Client: The target is an AraC/XylS-type helix-turn-helix protein from an unclassified Paenibacillus, possibly just one domain of it. The site is mostly helical, with a few loop residues, and the binder is a nanobody.

Target sequence: MFETIAEEARNQLLHGRTFADQVYKWVTRCMPSSFPSVKDAASNFNVSVRTLQSNLKQEQATYNQLFNKARMEFAVHYLKIPHFTVGEIAYLLQFSEPSAFQSAFKRWTGLPPGQFRETCRYKQRGVPYNK

Starting nanobody: QVQLQESGGGSVQAGGSLRLSCVASGSISSFYLMDWYRQAPGKQRELVAGILPSGVAFYGDFVKGRFTISRDNAKNTVYLQMDSLKPEDTAVYYCAARDFLGGALVRIYWGHGTQVTVSS

In silico complex, binder last:
């Protein structure tokens, strides 16, 4: 997280950000320290699980979609850091073994993690993030 | 519910350039992964390039810096700039978009494909 919570909240208000964006942002703040369930999310937003799911469905989203997008983005983040092995990333993302992570990442992106690491390119405006 | 339409294919001489475009419509999330695949006759479909909403791009090994993927999130459009084209690049090029299903499963939406032909 390279932006302040206050700046992000202001940007959401200025751009009419959705409930799905708020849930996604919260999930990304929890990871990698915790991997919140749909019950955890409902509790954080002071709604029932059913209401959370209904609100997301109105925006063409599910909690599972937002959760896995966050896991994928953290996988990508760590793959760009040369000191993290694929095995270490697998455990950071709560996979039981590295092969499970490799299979999932290939399904997500079309490439195994090692190959992805070798070919990815990233330029973040104002903040170099490539290590 | 996602619909993809490719354009920009055609015939070029070796060493030439083409720019493919793919417009996504329907129920689209800003978090969809968008990518390009290609399939030559008698070969398996293979990944050419992919791009995340954040702008992180990745490529198949054969690309070797010759192609560049980019994304315009406001237009729901992904581009593939193809430079230094070789006859081996002759294939049908497919746009794809990915979304998550339950667990780690994904749903892939495919475009109809656009032909690229590179003559020597």
């Amino acid at each position: 997280m390279f932006e302040t919570i206050a700046e992000e909240a202001r940007n959401q208000l200025l751009h009419g950000r959705t409930f799905a964006d708020q849930v996604y942002k919260w999930v990304t703040r929890c990871m990698p320290s915790s991997f919140p369930s749909v019950k955890d999310a409902a509790s954080n937003f002071n709604v029932s699980v059913r209401t959370l799911q209904s609100n997301l469905k109105q925006e063409q989203a599910t909690y599972n979609q937002l959760f896995n997008k966050a896991r994928m983005e953290f996988a990508v983040h760590y793959l760009k850091i040369p000191h993290f092995t694929v095995g270490e990333i697998a455990y950071l993302l709560q996979f039981s073994e590295p092969s499970a992570f490799q299979s999932a990442f290939k399904r997500w992106t079309g490439l195994p993690p090692g190959q992805f690491r070798e070919t990815c390119r990233y330029k973040q405006r104002g903040v170099p993030y490539n290590k | 519910q996602v619909q993809l339409q490719e354009s920009g294919g055609g015939s070029v001489q070796a060493g030439g350039s083409l720019r493919l475009s793919c417009v996504a419509s329907g129920s689209i999330s800003s978090f969809y992964l968008m990518d390009w695949y290609r399939q030559a006759p008698g070969k398996q479909r293979e990944l050419v390039a992919g791009i995340l909403p954040s702008g992180v791009a990745f490529y198949g090994d054969f690309v070797k810096g010759r192609f560049t993927i980019s994304r315009d999130n406001a237009k729901n459009t992904v581009y593939l700039q193809m430079d230094s084209l070789k006859p081996e690049d002759t294939a049908v090029y497919y746009c794809a978009a990915r979304d998550f299903l339950g667990g780690a499963l994904v749903r892939i939406y495919w475009g109809h494909g656009t032909q690229v032909t590179v003559s020597s």

Consultant: All the structures and binding effects here come from computation rather than measurement. Numbering is sequential along each chain, not by an antibody scheme. Each round edits the best nanobody so far, the reference, and is compared with it.

Client: Round 1 is L101→A in CDR3, where the leucine's backbone hydrogen-bonds to target N64. What happens?

Consultant: It is predicted to impair binding severely, and no reliable pose emerges. Alanine could make the same backbone bond, so that contact does not explain the loss.

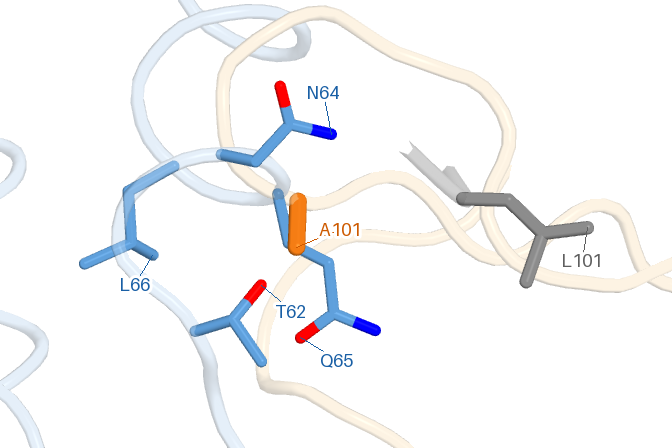
L101→A laid onto the earlier pose near target N64 and Q65, with the old side chain gray, the new one orange and target residues blue. Throughout, dashed lines are the polar contacts of just the one model drawn; some don't hold up in repeat predictions, and the text doesn't count them.

Client: Round 2 is Y59→Q in CDR2. The tyrosine lies against target R121, and its backbone bonds to target T119.

Consultant: The variant is predicted to bind far worse and cannot be placed with confidence. Glutamine keeps the backbone but removes a flat ring, which may be what this position needs.

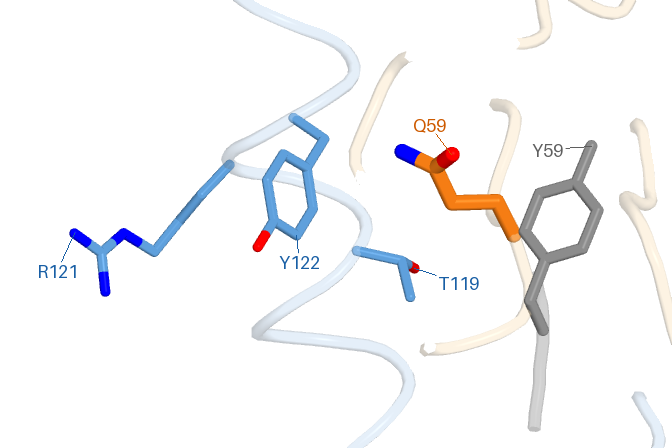
Y59→Q with target T119, R121 and Y122.

Client: What about round 3, F31→L + Y59→Q + D99→N? Besides that tyrosine, it changes F31 in CDR1, which grazes target K69, and D99 in CDR3, which hydrogen-bonds to target Q65.

Consultant: Together they are predicted to be very harmful, leaving the pose uncertain. Y59→Q does as much alone, so this says little about its companions.

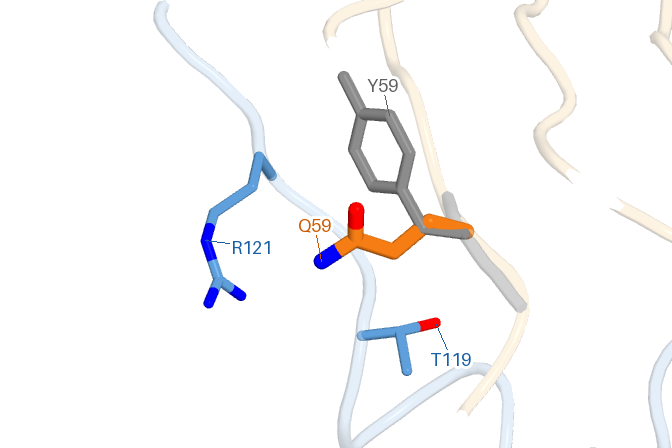
Y59→Q laid onto the earlier pose beside target T119 and R121.

Client: Round 4 is P53→D in CDR2. The proline only brushes target E73.

Consultant: This is predicted to improve binding and becomes the reference. The aspartate forms a salt bridge with target K69, which probably outweighs sitting near the negative charge of target E73. Elsewhere, binder I28 gains contact with target Q60, while binder V56 leaves target Y122 and CDR3 loses its backbone bonds to target N64.

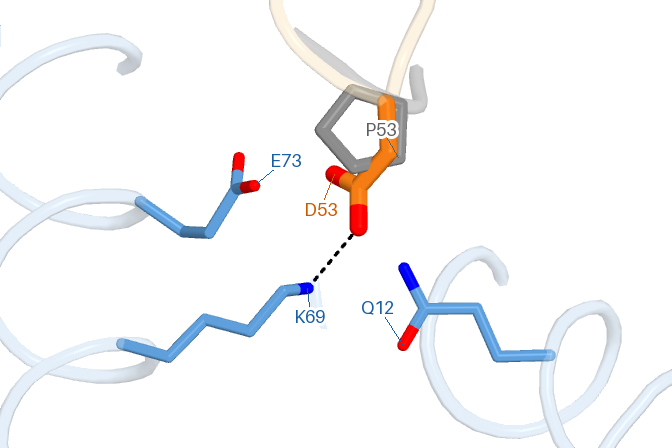
P53→D with target Q12, K69 and E73.

Client: Round 5 is S29→I + F31→V + A104→T. Neither CDR1 residue has a steady contact now, and binder A104 makes a backbone hydrogen bond to target R107.

Consultant: The design is predicted to bind better, so all three edits join the reference. In a shifted pose, binder I29 takes over from I28 against target Q60, while binder V31 has no steady partner. Binder T104 rests on target A104 and W108, makes backbone bonds to target R107 and W108, and adds a hydrogen bond to that arginine. Binder G103 regains target N64. The larger side chains at 29 and 104 plausibly fit more closely, but no single edit can take the credit.

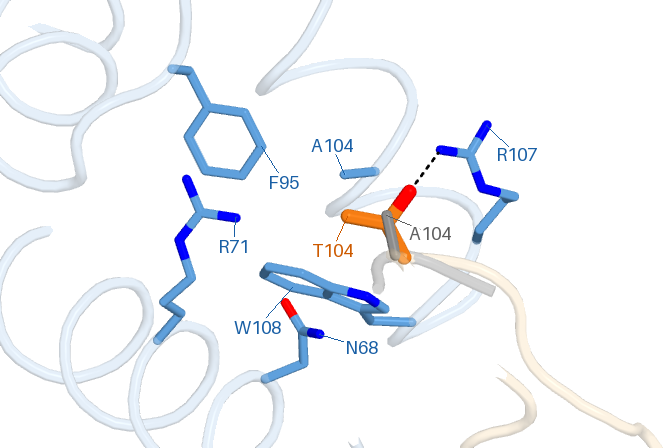
Binder A104→T with target A104, R107 and W108.

Client: Round 6 is V56→F + R98→Q + G103→H. In CDR2, V56 touches target V76 and K80. In CDR3, R98 bonds to the backbone of target R107, and the backbone of G103 bonds to target N64 and N68.

Consultant: That set is predicted to impair binding greatly, with no dependable pose. Crowding by the new rings or loss of the arginine's bond could be responsible.

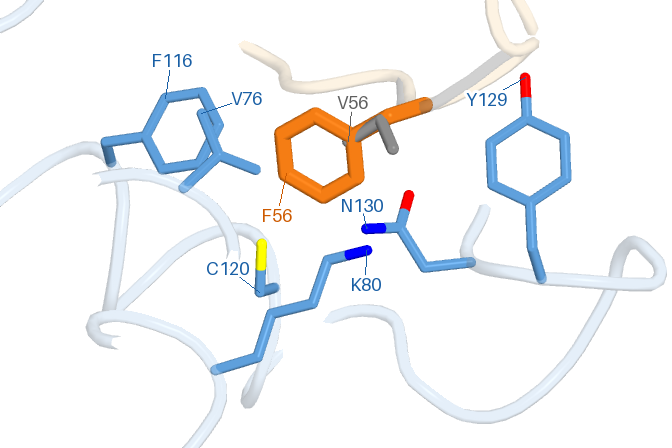
V56→F laid onto the earlier pose near target V76, K80 and F116.

Client: Round 7 is R98→K, at the same arginine that bonds to target R107. How does lysine fare?

Consultant: It is predicted to be harmful. The pose shifts, and the lysine only skims target R107 through G110. Since the charge is unchanged, arginine's reach and hydrogen-bonding geometry probably matter.

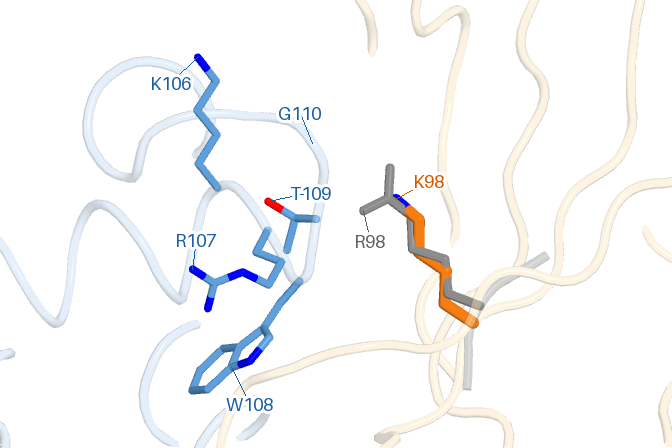
R98→K with target R107, W108, T109 and G110.

Client: Round 8 is Y32→F in CDR1. The tyrosine sits against target M72 and W108 and hydrogen-bonds to the latter's backbone.

Consultant: With phenylalanine, the nanobody is predicted to bind worse. The ring keeps both neighbors and adds target K69, and binder S27 bonds to target Q60. These gains apparently do not repay the lost hydroxyl and its bond.

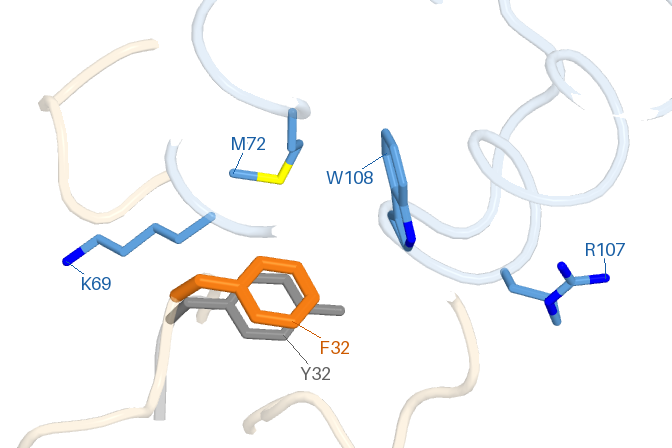
Y32→F with target K69, M72 and W108.

Client: Round 9 is V56→I + D99→R + I108→V. Binder V56 touches target V76 and K80, while binder D99 and I108 have no lasting contacts in this reference.

Consultant: The combination is predicted to be very harmful, and its placement is unresolved. One possibility is that turning aspartate into arginine suits a site rich in positive charges poorly, but the edits cannot be separated.

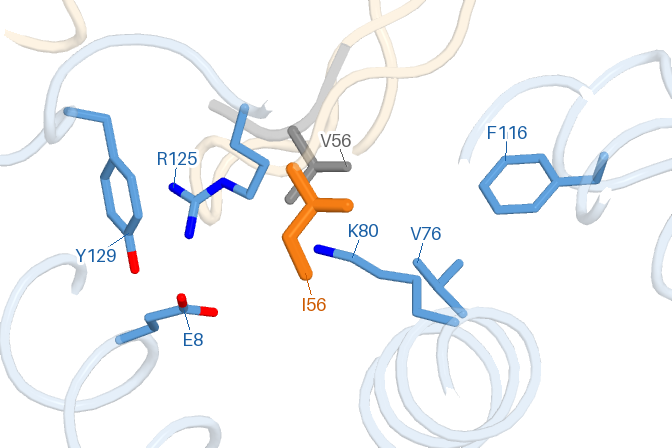
V56→I with target V76, K80 and F116.

Client: Round 10 is D53→P + G55→L + L101→V. Binder D53 pairs with target K69, binder G55 has no steady partner, and binder L101 just grazes target N64.

Consultant: This variant is predicted to bind far worse, without a trustworthy pose. Restoring proline removes the charge needed for the salt bridge, and replacing a flexible glycine might strain CDR2. The valine could contribute too.

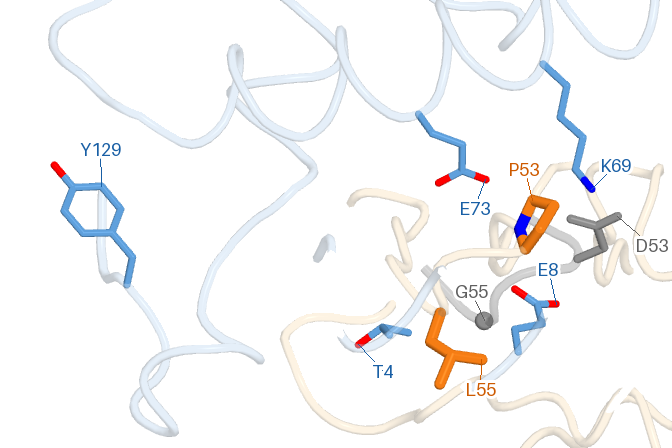
D53→P + G55→L with target E8, K69 and E73.

Client: Round 11 is L33→F in CDR1, where the leucine rests on target T109. What follows?

Consultant: The edit is predicted to impair binding sharply. The phenylalanine hardly meets target T109, the pose shifts, and binder Y59 loses its backbone bond to target T119. Despite new contacts around target K69 and E73, the larger ring seems to disturb the fit.

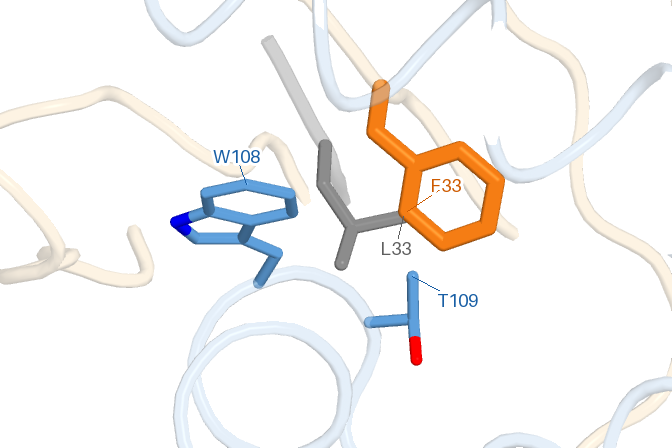
L33→F with target W108 and T109.

Client: Round 12 is A57→T + F58→N + T104→D. In CDR2, A57 has no steady contact, and F58 covers target T109, L111 and F116. Binder T104 engages target A104, R107 and W108.

Consultant: These are predicted to be very harmful together. The pose shifts, with binder T57 brushing target C120 and K123, binder N58 meeting target F116 and T119, and binder Y59 losing its backbone bond. Binder D104 forms salt bridges with target R71 and R107. A polar asparagine on a largely hydrophobic patch is a plausible cause of the loss.

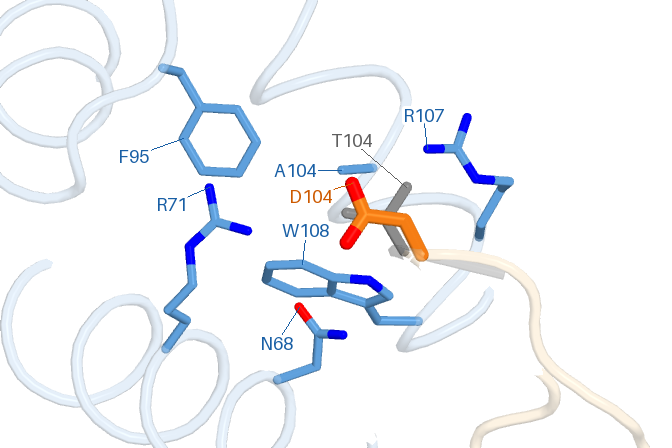
Binder T104→D with target R71, A104 and R107.

Client: Round 13 is T104→D alone, replacing the threonine that lies against target A104 and W108 and bonds to target R107.

Consultant: It is predicted to be harmless, with binding about the same, so the reference keeps threonine. Aspartate retains a backbone bond to target R107 and adds a salt bridge there, perhaps offsetting the lost packing. That points to the CDR2 edits as the trouble in round 12.

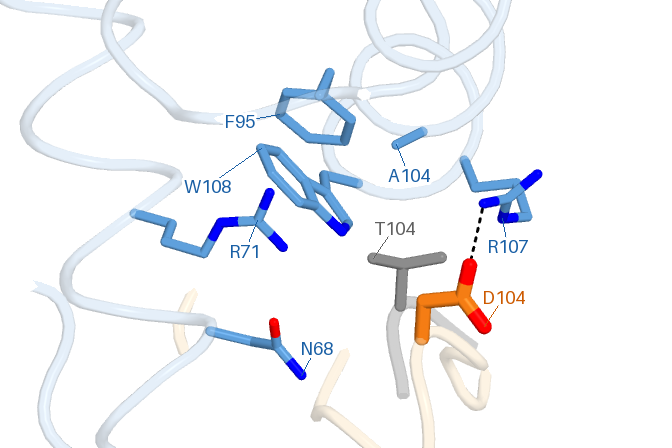
Binder T104→D with target A104, R107 and W108.

Client: Round 14 is F100→R in CDR3. The phenylalanine nestles among target Q65, N68, K69, M72 and W108, with a backbone bond to that glutamine.

Consultant: The design is predicted to bind far worse, and no clear pose results. Arginine probably cannot replace the ring against methionine and tryptophan, and it would bring positive charge near target K69.

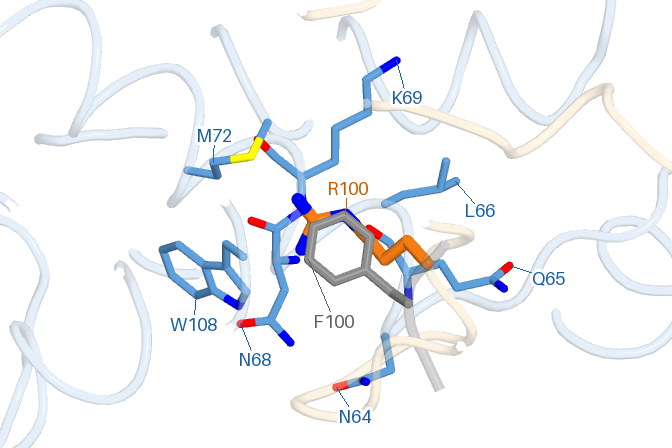
F100→R laid onto the earlier pose among target Q65, N68, K69, M72 and W108.

Client: Round 15 is L52→I + F58→M + Y59→L, all in CDR2. The leucine touches target M72 and V76, and the phenylalanine covers target T109, L111 and F116. The tyrosine bonds to target T119 and now leans on target K123.

Consultant: The trio is predicted to impair binding heavily, with no credible placement. All the replacements are hydrophobic, which suggests that shape matters as well, though the blame cannot be divided.

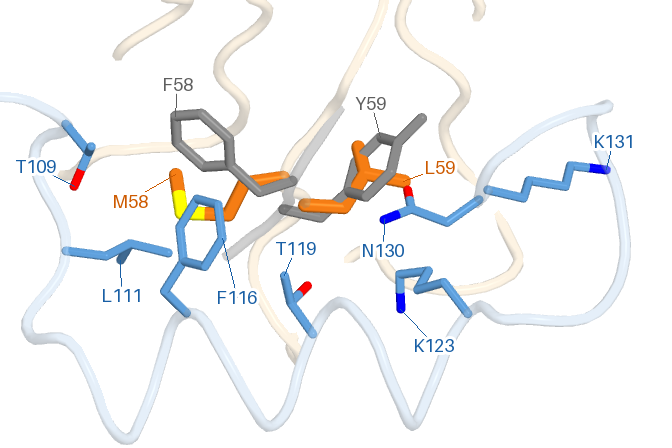
F58→M + Y59→L laid onto the earlier pose near target L111, F116, T119 and K123.

Client: Round 16 is Y59→H, at that tyrosine beside target T119 and K123. How does it compare?

Consultant: Histidine is predicted to be harmless but no better, and the reference stands. The backbone bond to target T119 survives, while the contact with target K123 goes. Set beside glutamine's result in an earlier reference, this suggests that a flat ring helps hold the backbone in place.

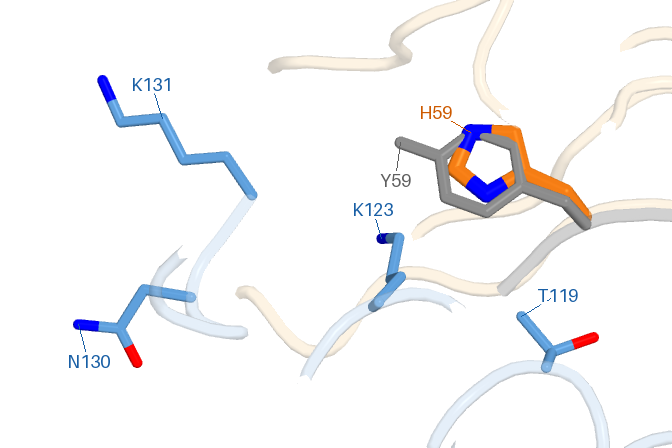
Y59→H with target T119 and K123.

Client: Round 17 is Y32→V + F58→L + R98→T. The tyrosine and arginine bond to the target backbone at W108 and R107 respectively, and the phenylalanine lies on the patch around target L111.

Consultant: This version is predicted to bind far worse. It adopts a different pose, with binder V32 on target E73, binder L58 on target F74 and H77, and binder T98 bonded to target K80. Removing several anchors at once probably undoes the original fit.

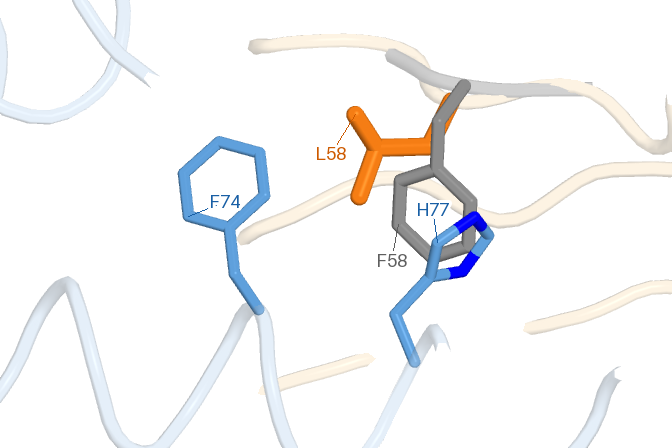
F58→L near target F74 and H77, with the old binder laid onto the new pose.

Client: Round 18 is F58→W, changing only the ring that covers target T109, L111 and F116.

Consultant: Tryptophan is predicted to be very harmful. It keeps those neighbors and even bonds to the backbone of target T109, but the pose shifts and binder G103 loses its bond to target N64. Extra bulk may be the cause, though the contacts do not explain so large a loss.

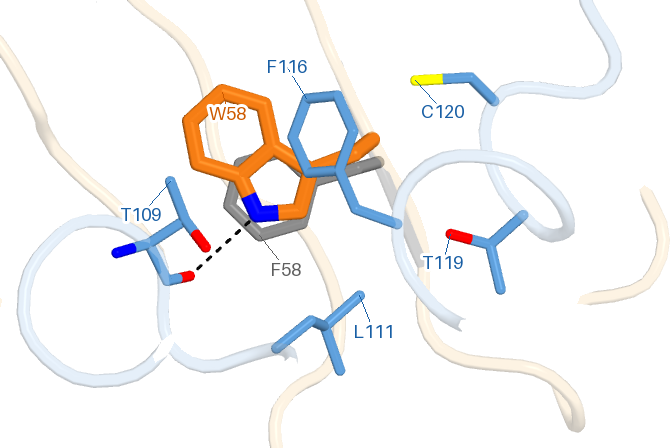
F58→W with target T109, L111 and F116.

Client: Which design comes out best overall?

Consultant: The round 5 design, carrying S29→I + F31→V + P53→D + A104→T. It is predicted to bind far better than the start, and its interface is modelled with confidence.

Final nanobody: QVQLQESGGGSVQAGGSLRLSCVASGSIISVYLMDWYRQAPGKQRELVAGILDSGVAFYGDFVKGRFTISRDNAKNTVYLQMDSLKPEDTAVYYCAARDFLGGTLVRIYWGHGTQVTVSS

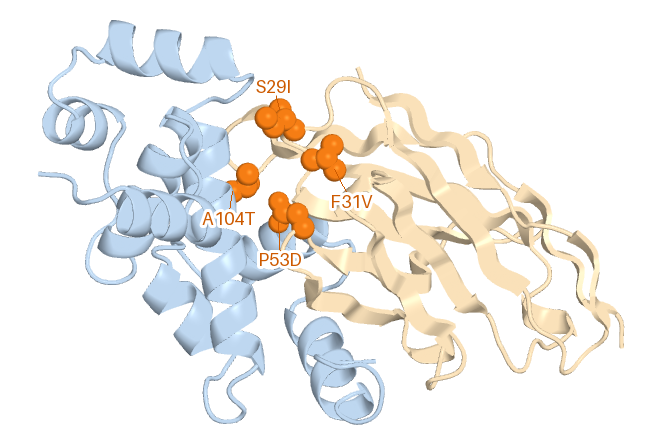
The final complex, with the target pale blue, the binder pale orange and side chains that differ from the start as orange spheres.

Client: So what does this target want from a binder?

Consultant: The predictions favor closely fitted hydrophobic side chains: binder F100 against target M72 and W108, binder F58 over target L111 and F116, and binder L33 on target T109. They also favor hydrogen bonds to the target backbone from the hydroxyl of binder Y32 and the long side chain of binder R98.

Around that core, they prefer aspartate at binder 53, facing target K69, and accept tyrosine or histidine at binder 59 and threonine or aspartate at binder 104. Binder I29 and V31 are supported only as part of a group.

They argue against larger rings at binder 33 or 58, arginine at 100, glutamine at 59 and alanine at 101. Even conservative swaps at binder 32 and 98 are predicted to impair binding, probably because each gives up a well-placed hydrogen bond.